# Fitting a nanobody to aminodeoxychorismate synthase component 2

How can a binder cover greasy side chains, pair with backbone groups and accommodate charges all at once? That is the problem posed by this site on aminodeoxychorismate synthase component 2 from Bacteroidota, where a largely hydrophobic helix face lies beside strands and loops. The binder is a nanobody with three variable loops, CDR1 to CDR3. Every structure and outcome here is computed, and none is measured.

Target sequence: MNLSEVYHGVSTSIALVQPVSGKSEKLFQGLPERIEVGRYHSWIVIDENFPASLEVTARDEHGYIMALQHKQFDVQGVQFHPESVLTPDGETIMRNWLR

Starting nanobody: QVQLVESGGGSVQAGGSLRLSCAASGYTFSIAMMGWFRQAPGKEREGVAALSRDGRYTYYADSVKGRFTVSLDNAKNTVYLQMNSLKPEDTALYYCAALQLGFFGRSPPDFPGYWGQGTQVTVSA

Modelled complex:
Amino acid sequence: MNLSEVYHGVSTSIALVQPVSGKSEKLFQGLPERIEVGRYHSWIVIDENFPASLEVTARDEHGYIMALQHKQFDVQGVQFHPESVLTPDGETIMRNWLR
Amino acid sequence: QVQLVESGGGSVQAGGSLRLSCAASGYTFSIAMMGWFRQAPGKEREGVAALSRDGRYTYYADSVKGRFTVSLDNAKNTVYLQMNSLKPEDTALYYCAALQLGFFGRSPPDFPGYWGQGTQVTVSA
């Protein structure tokens, strides 16, 4: 057991969101509509001044933006740590990113 | 903002080896994962290999498993792709890419992730 693993984040439930552009979503392919993710910071992304080039792909249970993608280019962003032990589906997310 | 610069491409004969480098600079703490993609002429871009920032997870396309190794030097914010037993089918423009965390503040940037310019790898029979 790795005893240096220090729990600094929180497990958060996120819901997948259909992209408004109609572009297919990449990162969450094959995952259920709701997954658990680890976040280590309390920073949030809100809809205020949200860039027109981006679209939401996941939100937490409070409605805060947890994932986004560019409407045209193969570019994604997340507000959680795919690499965390608190993100059980992290391997699937990484495999999907590579597609 | 993150900048990615690839290097290490070149020409080799089949069976040879190359090592690609991708140096990241800027707000590198915003990087969750780094990876390598490639695009051959007339083909769609495909993912080759990637690893998480902490090195816990690494992933390889089936076509390169056992031949390519991805690694990270956190002190230099540089990801490497060691390519061994190269085949003509590996000929492509190789790109480094990053999956960004949006921890820059409350609003995401217009371009939350970036691709490098690419480095050419050519493998002759």

Numbering runs sequentially along each chain, not by an antibody scheme. Initially, the nanobody's framework and loops gather around target M94, W97 and L98, while CDR3 makes backbone hydrogen bonds with target V78. All mutations are in the binder, and each trial is built on and compared with the running best, at first the starting design.

## Trial 1

Problem: What happens when CDR2 takes two larger side chains, A50F/L51R?

Solution: The pair is predicted to be severely damaging. Binder A50 originally rests against target W97 and L98, and binder L51 grazes target M94, but the variant has no reliable pose. Crowding by phenylalanine or a poorly placed arginine charge could be responsible, and this trial cannot separate them.

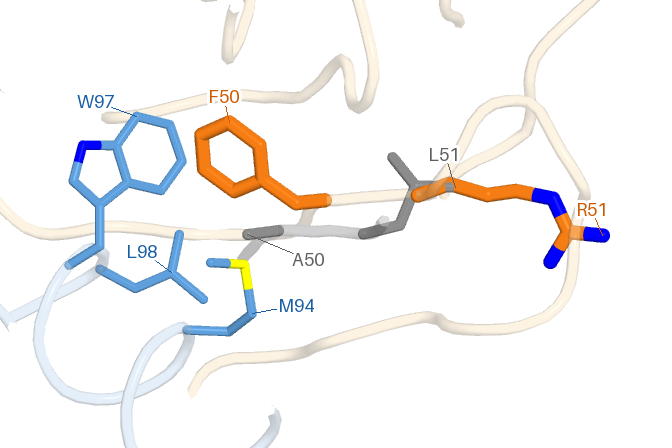
A50F/L51R near target M94, W97 and L98, with old side chains gray, new ones orange and target residues blue. Each close-up shows one of several predicted models, with close polar atoms joined by dashes; the text goes by what most predictions agree on, which may be fewer bonds.

## Trial 2

Problem: How does L99Y, an aliphatic-to-aromatic change in CDR3, fare?

Solution: It ranks far lower. Binder L99 lies against target Q76 and W97, whereas the tyrosine variant cannot be placed with confidence. A longer, rigid ring with a polar tip probably does not fit between strand and helix.

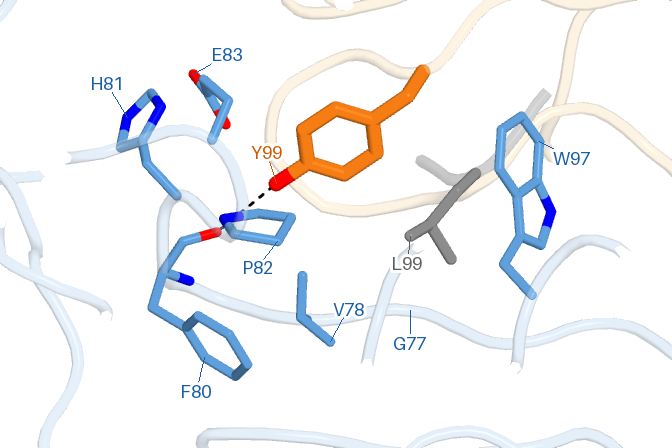
L99Y with target V78, P82 and W97.

## Trial 3

Problem: What follows from S52L/P109V, in CDR2 and CDR3 respectively?

Solution: The pair is predicted to be tolerated, without a gain. Binder L52 leans on target E83, which serine only brushes, while binder V109, like proline, stays at the fringe of target L54. Binder F111 gains target L54, but binder Y57 and P112 lose target E83 and V75. These exchanges may cancel, and neither mutation is kept.

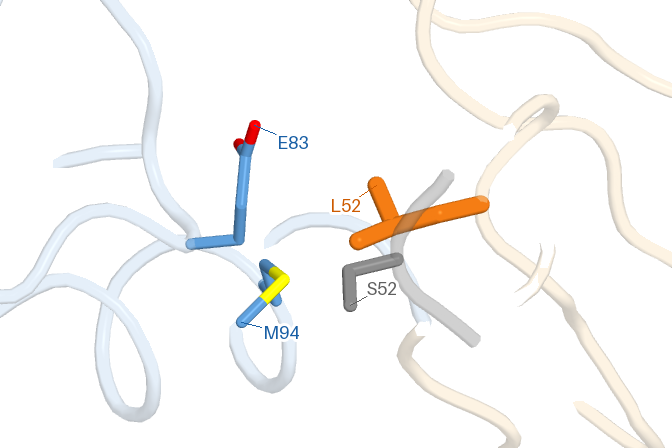
S52L beside target E83 and M94.

## Trial 4

Problem: What does a branched side chain do in CDR3, with G102I?

Solution: Predicted binding is about unchanged. Isoleucine keeps glycine's backbone pairing with target V78 and adds packing against target V45, L68, G77 and V78, but the hydrogen bond to target Q79 disappears. Despite further new hydrogen bonds from binder S107 and D110, the added contact brings no net benefit, and glycine stays.

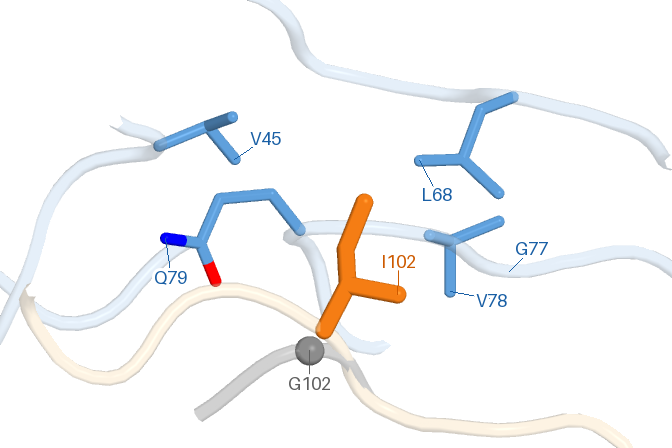
G102I with target V45, L68, G77, V78 and Q79.

## Trial 5

Problem: What is the effect of Y59T, which shortens a polar side chain in CDR2?

Solution: The mutation is computed to be favorable and joins the running best. Tyrosine spreads across target E91, M94, R95 and L98. Threonine keeps the L98 contact and hydrogen-bonds to R95, and binder Y114 now reaches target V75. A compact side chain offering both a methyl and a hydroxyl may suit this half-greasy, half-charged stretch of helix.

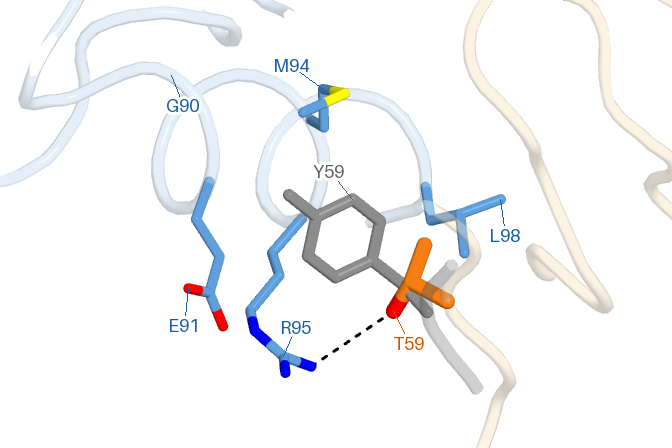
Y59T against target E91, M94, R95 and L98.

## Trial 6

Problem: How does the design respond to F104D, trading a CDR3 ring for an acid?

Solution: Predicted binding is stronger, so F104D is carried forward with Y59T. Phenylalanine only skims target Q79, and aspartate has no lasting target contact. However, the pose shifts: binder Q100 pairs with the backbone of target Q76, and binder L101 and F103 meet target Y40 and A67. The benefit seems indirect, perhaps because a water-friendly residue lets the loop settle differently.

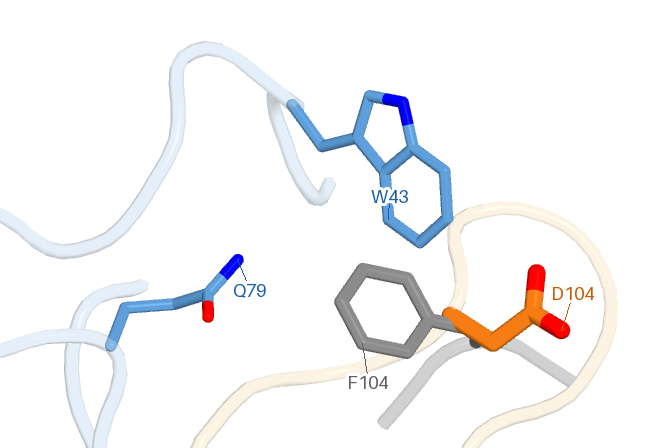
F104D near target W43 and Q79.

## Trial 7

Problem: What comes of F111L, a smaller hydrophobic residue in CDR3?

Solution: It ranks level with the running best and is not adopted in this trial. Phenylalanine touches target L54, H70 and V75, while leucine touches F73 and V75, and binder P109 also picks up target V75. One set of largely nonpolar contacts appears to substitute for another.

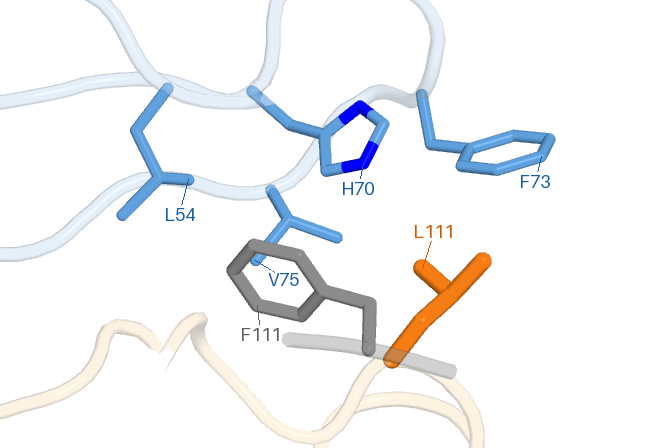
F111L among target L54, H70, F73 and V75.

## Trial 8

Problem: What happens when G35F places a ring at the end of CDR1?

Solution: This is computed to be highly unfavorable. Binder G35 sits just within reach of target W97, and with phenylalanine no dependable complex emerges. The absence of a side chain may be what leaves room for the target's tryptophan.

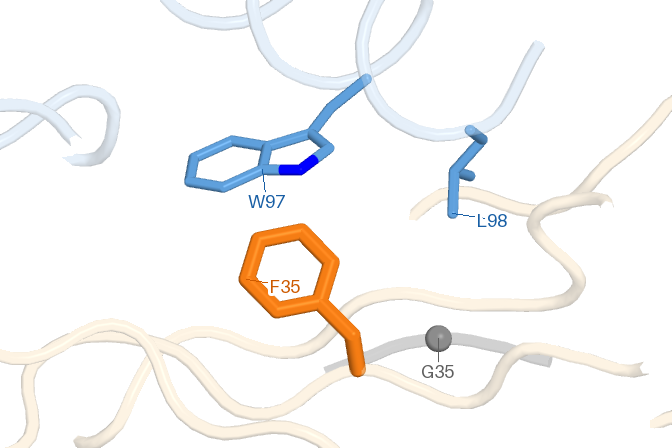
G35F next to target W97 and L98.

## Trial 9

Problem: Where does S52I, in CDR2, leave the design?

Solution: Predicted binding is weaker, and serine stays. Isoleucine turns glancing contacts with target E83 and M94 into fuller packing, and binder A50 and T59 also gain M94. Meanwhile, binder L101 loses target Y40 and binder P108 loses target P51. Branching close to the backbone, which the earlier leucine lacks, may nudge the nanobody at CDR3's expense.

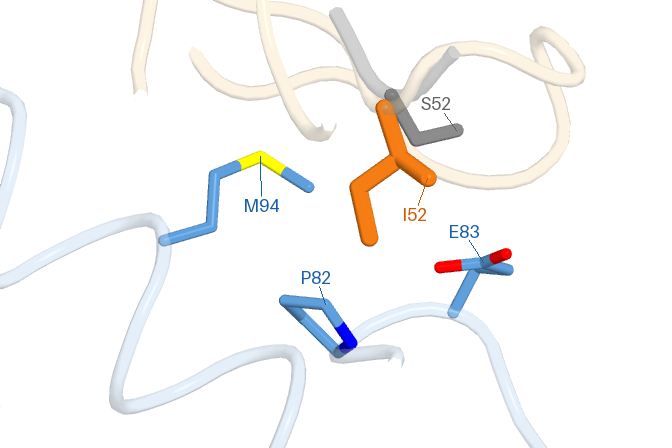
S52I with target P82, E83 and M94.

## Trial 10

Problem: How does L99Y behave now that Y59T/F104D is present?

Solution: Once more it is predicted to be severely damaging. Leucine's contacts with target Q76 and W97 give way to an uncertain pose. The same result in two backgrounds suggests a local problem of fit.

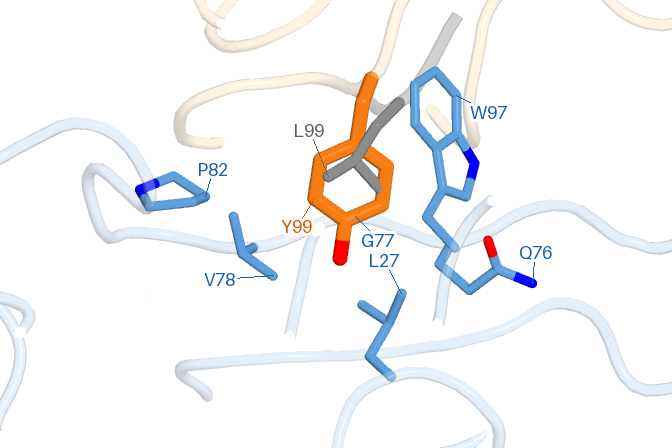
L99Y with target Q76, V78 and W97.

## Trial 11

Problem: What does adding a hydroxyl in CDR1, through F29Y, do?

Solution: The mutation is predicted to be neutral and is set aside. Phenylalanine has only a marginal contact with target Y40, and tyrosine has no persistent partner, though binder D104 gains target W43. This position seems too peripheral for the hydroxyl to matter.

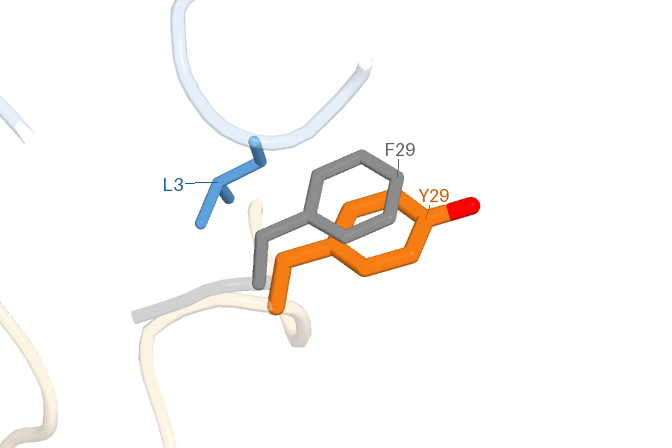
F29Y with target L3.

## Trial 12

Problem: What results from A97I, which adds bulk at the base of CDR3?

Solution: The variant ranks lower, so alanine remains. Both side chains contact target W97, but with isoleucine the binder loses the links to target Q76, Y40 and A67 that arrived with F104D. The extra bulk plausibly displaces the loop without finding a new partner.

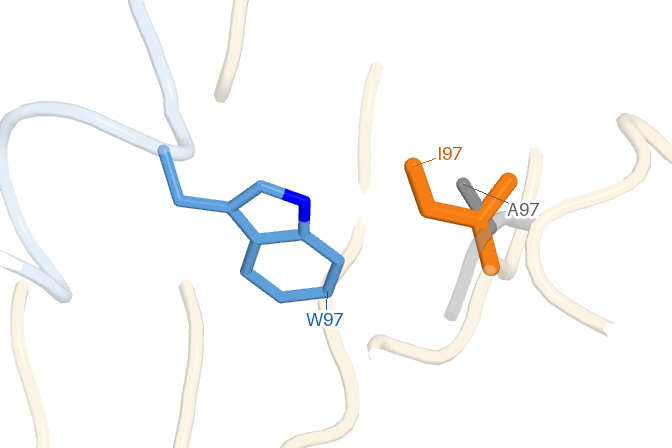
Binder A97I against target W97.

## Trial 13

Problem: How does the CDR2 pair S52Y/R56Q compare?

Solution: It is computed to be about equivalent and is not retained. Unlike serine, binder Y52 hydrogen-bonds to the backbone of target P82, G90 and E91 and lies against P82, E83 and M94. Neither arginine nor glutamine at binder position 56 holds a target contact. The contacts do not explain why this richer network brings no gain.

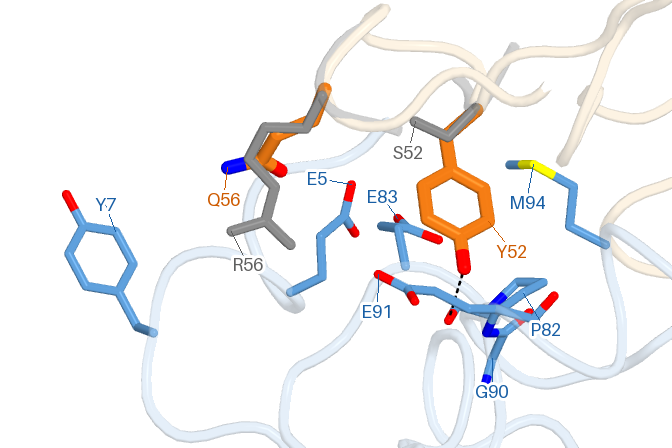
S52Y/R56Q with target P82, E83, G90, E91 and M94.

## Trial 14

Problem: What happens with a more polar ring in CDR1, G35Y?

Solution: Predicted binding is much weaker. Glycine's light touch on target W97 is replaced by a complex that cannot be modelled confidently. Since phenylalanine and tyrosine fare alike, ring size is the likelier obstacle than polarity.

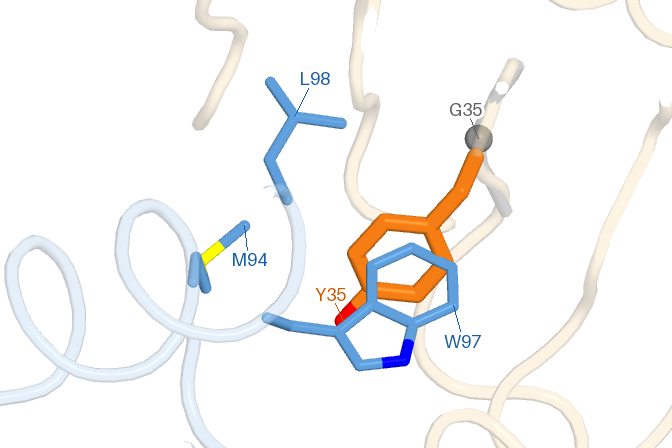
G35Y laid onto the earlier design's pose, near target M94, W97 and L98.

## Trial 15

Problem: What does R56G/F111L, spanning CDR2 and CDR3, produce?

Solution: The pair is predicted to be advantageous and enters the running best. Binder L111 keeps phenylalanine's contacts with target L54 and V75, gives up H70 and adds L68, Q69 and Q76. Binder position 56 has no stable target contact before or after. Because F111L alone is neutral in this same background, the gain appears to need R56G, by itself or in combination. Added flexibility or reduced positive charge might contribute.

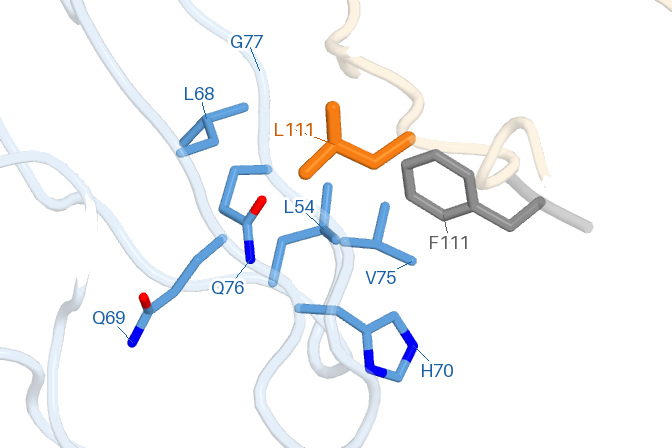
F111L, with the old binder laid onto the new pose, among target L54, L68, Q69, H70, V75 and Q76.

## Trial 16

Problem: What does D104F do by returning the original CDR3 ring?

Solution: It ranks far lower, and aspartate stays. Aspartate merely grazes target Y40, while phenylalanine settles against target V45 and Q79. Yet binder R45 loses its salt bridge to target D74, and binder A32 and F103 lose target P82 and A67. As in trial 6, this position seems to act through the arrangement of the wider interface.

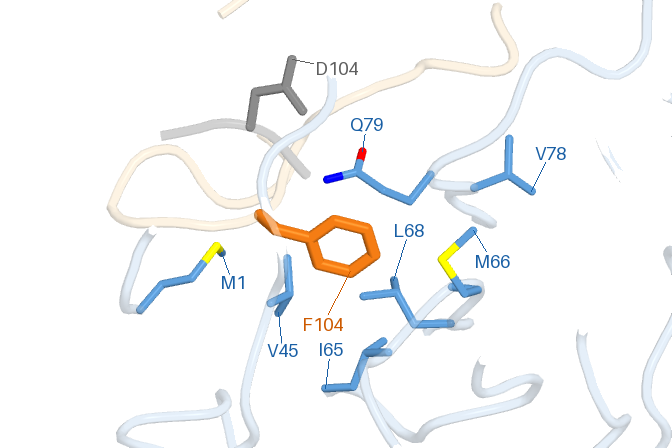
D104F, with the old binder laid onto the new pose, near target V45 and Q79.

## What the predictions favor

The overall best design carries R56G/Y59T/F104D/F111L. It ranks far higher than the start and has a confidently predicted interface.

Final nanobody: QVQLVESGGGSVQAGGSLRLSCAASGYTFSIAMMGWFRQAPGKEREGVAALSRDGGYTTYADSVKGRFTVSLDNAKNTVYLQMNSLKPEDTALYYCAALQLGFDGRSPPDLPGYWGQGTQVTVSA

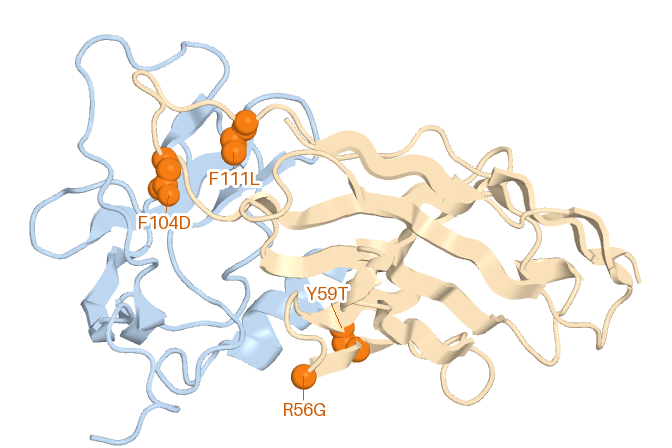
The whole final complex, with the target pale blue, the binder pale orange and side chains that differ from the start as orange spheres.

At the target helix, the predictions favor a close hydrophobic fit around M94, W97 and L98, supplied by binder M33, F37, A50, A97 and L99. Glycine at binder position 35, alanine at 97 and leucine at 99 outrank the larger replacements tried. Compact threonine is preferred at 59, where it keeps contact with target L98, although its hydrogen bond to target R95 is absent from the final model.

Along the target strands, binder Q100 and G102 pair with the backbone of V78, while the hydrophobic F103, P109 and L111 cover the surface around target L68. Framework R45 supplies a positive partner for target D74, whose backbone also hydrogen-bonds to binder W115. At the margins, the predictions favor aspartate at binder position 104, and glycine at 56 together with leucine at 111.

The changes to avoid are rings at binder positions 35 and 99, phenylalanine at 104, isoleucine at 52 or 97, and the A50F/L51R pair. Extra contact at one residue is a poor guide for this target, so judge each side chain by what happens to the whole predicted interface.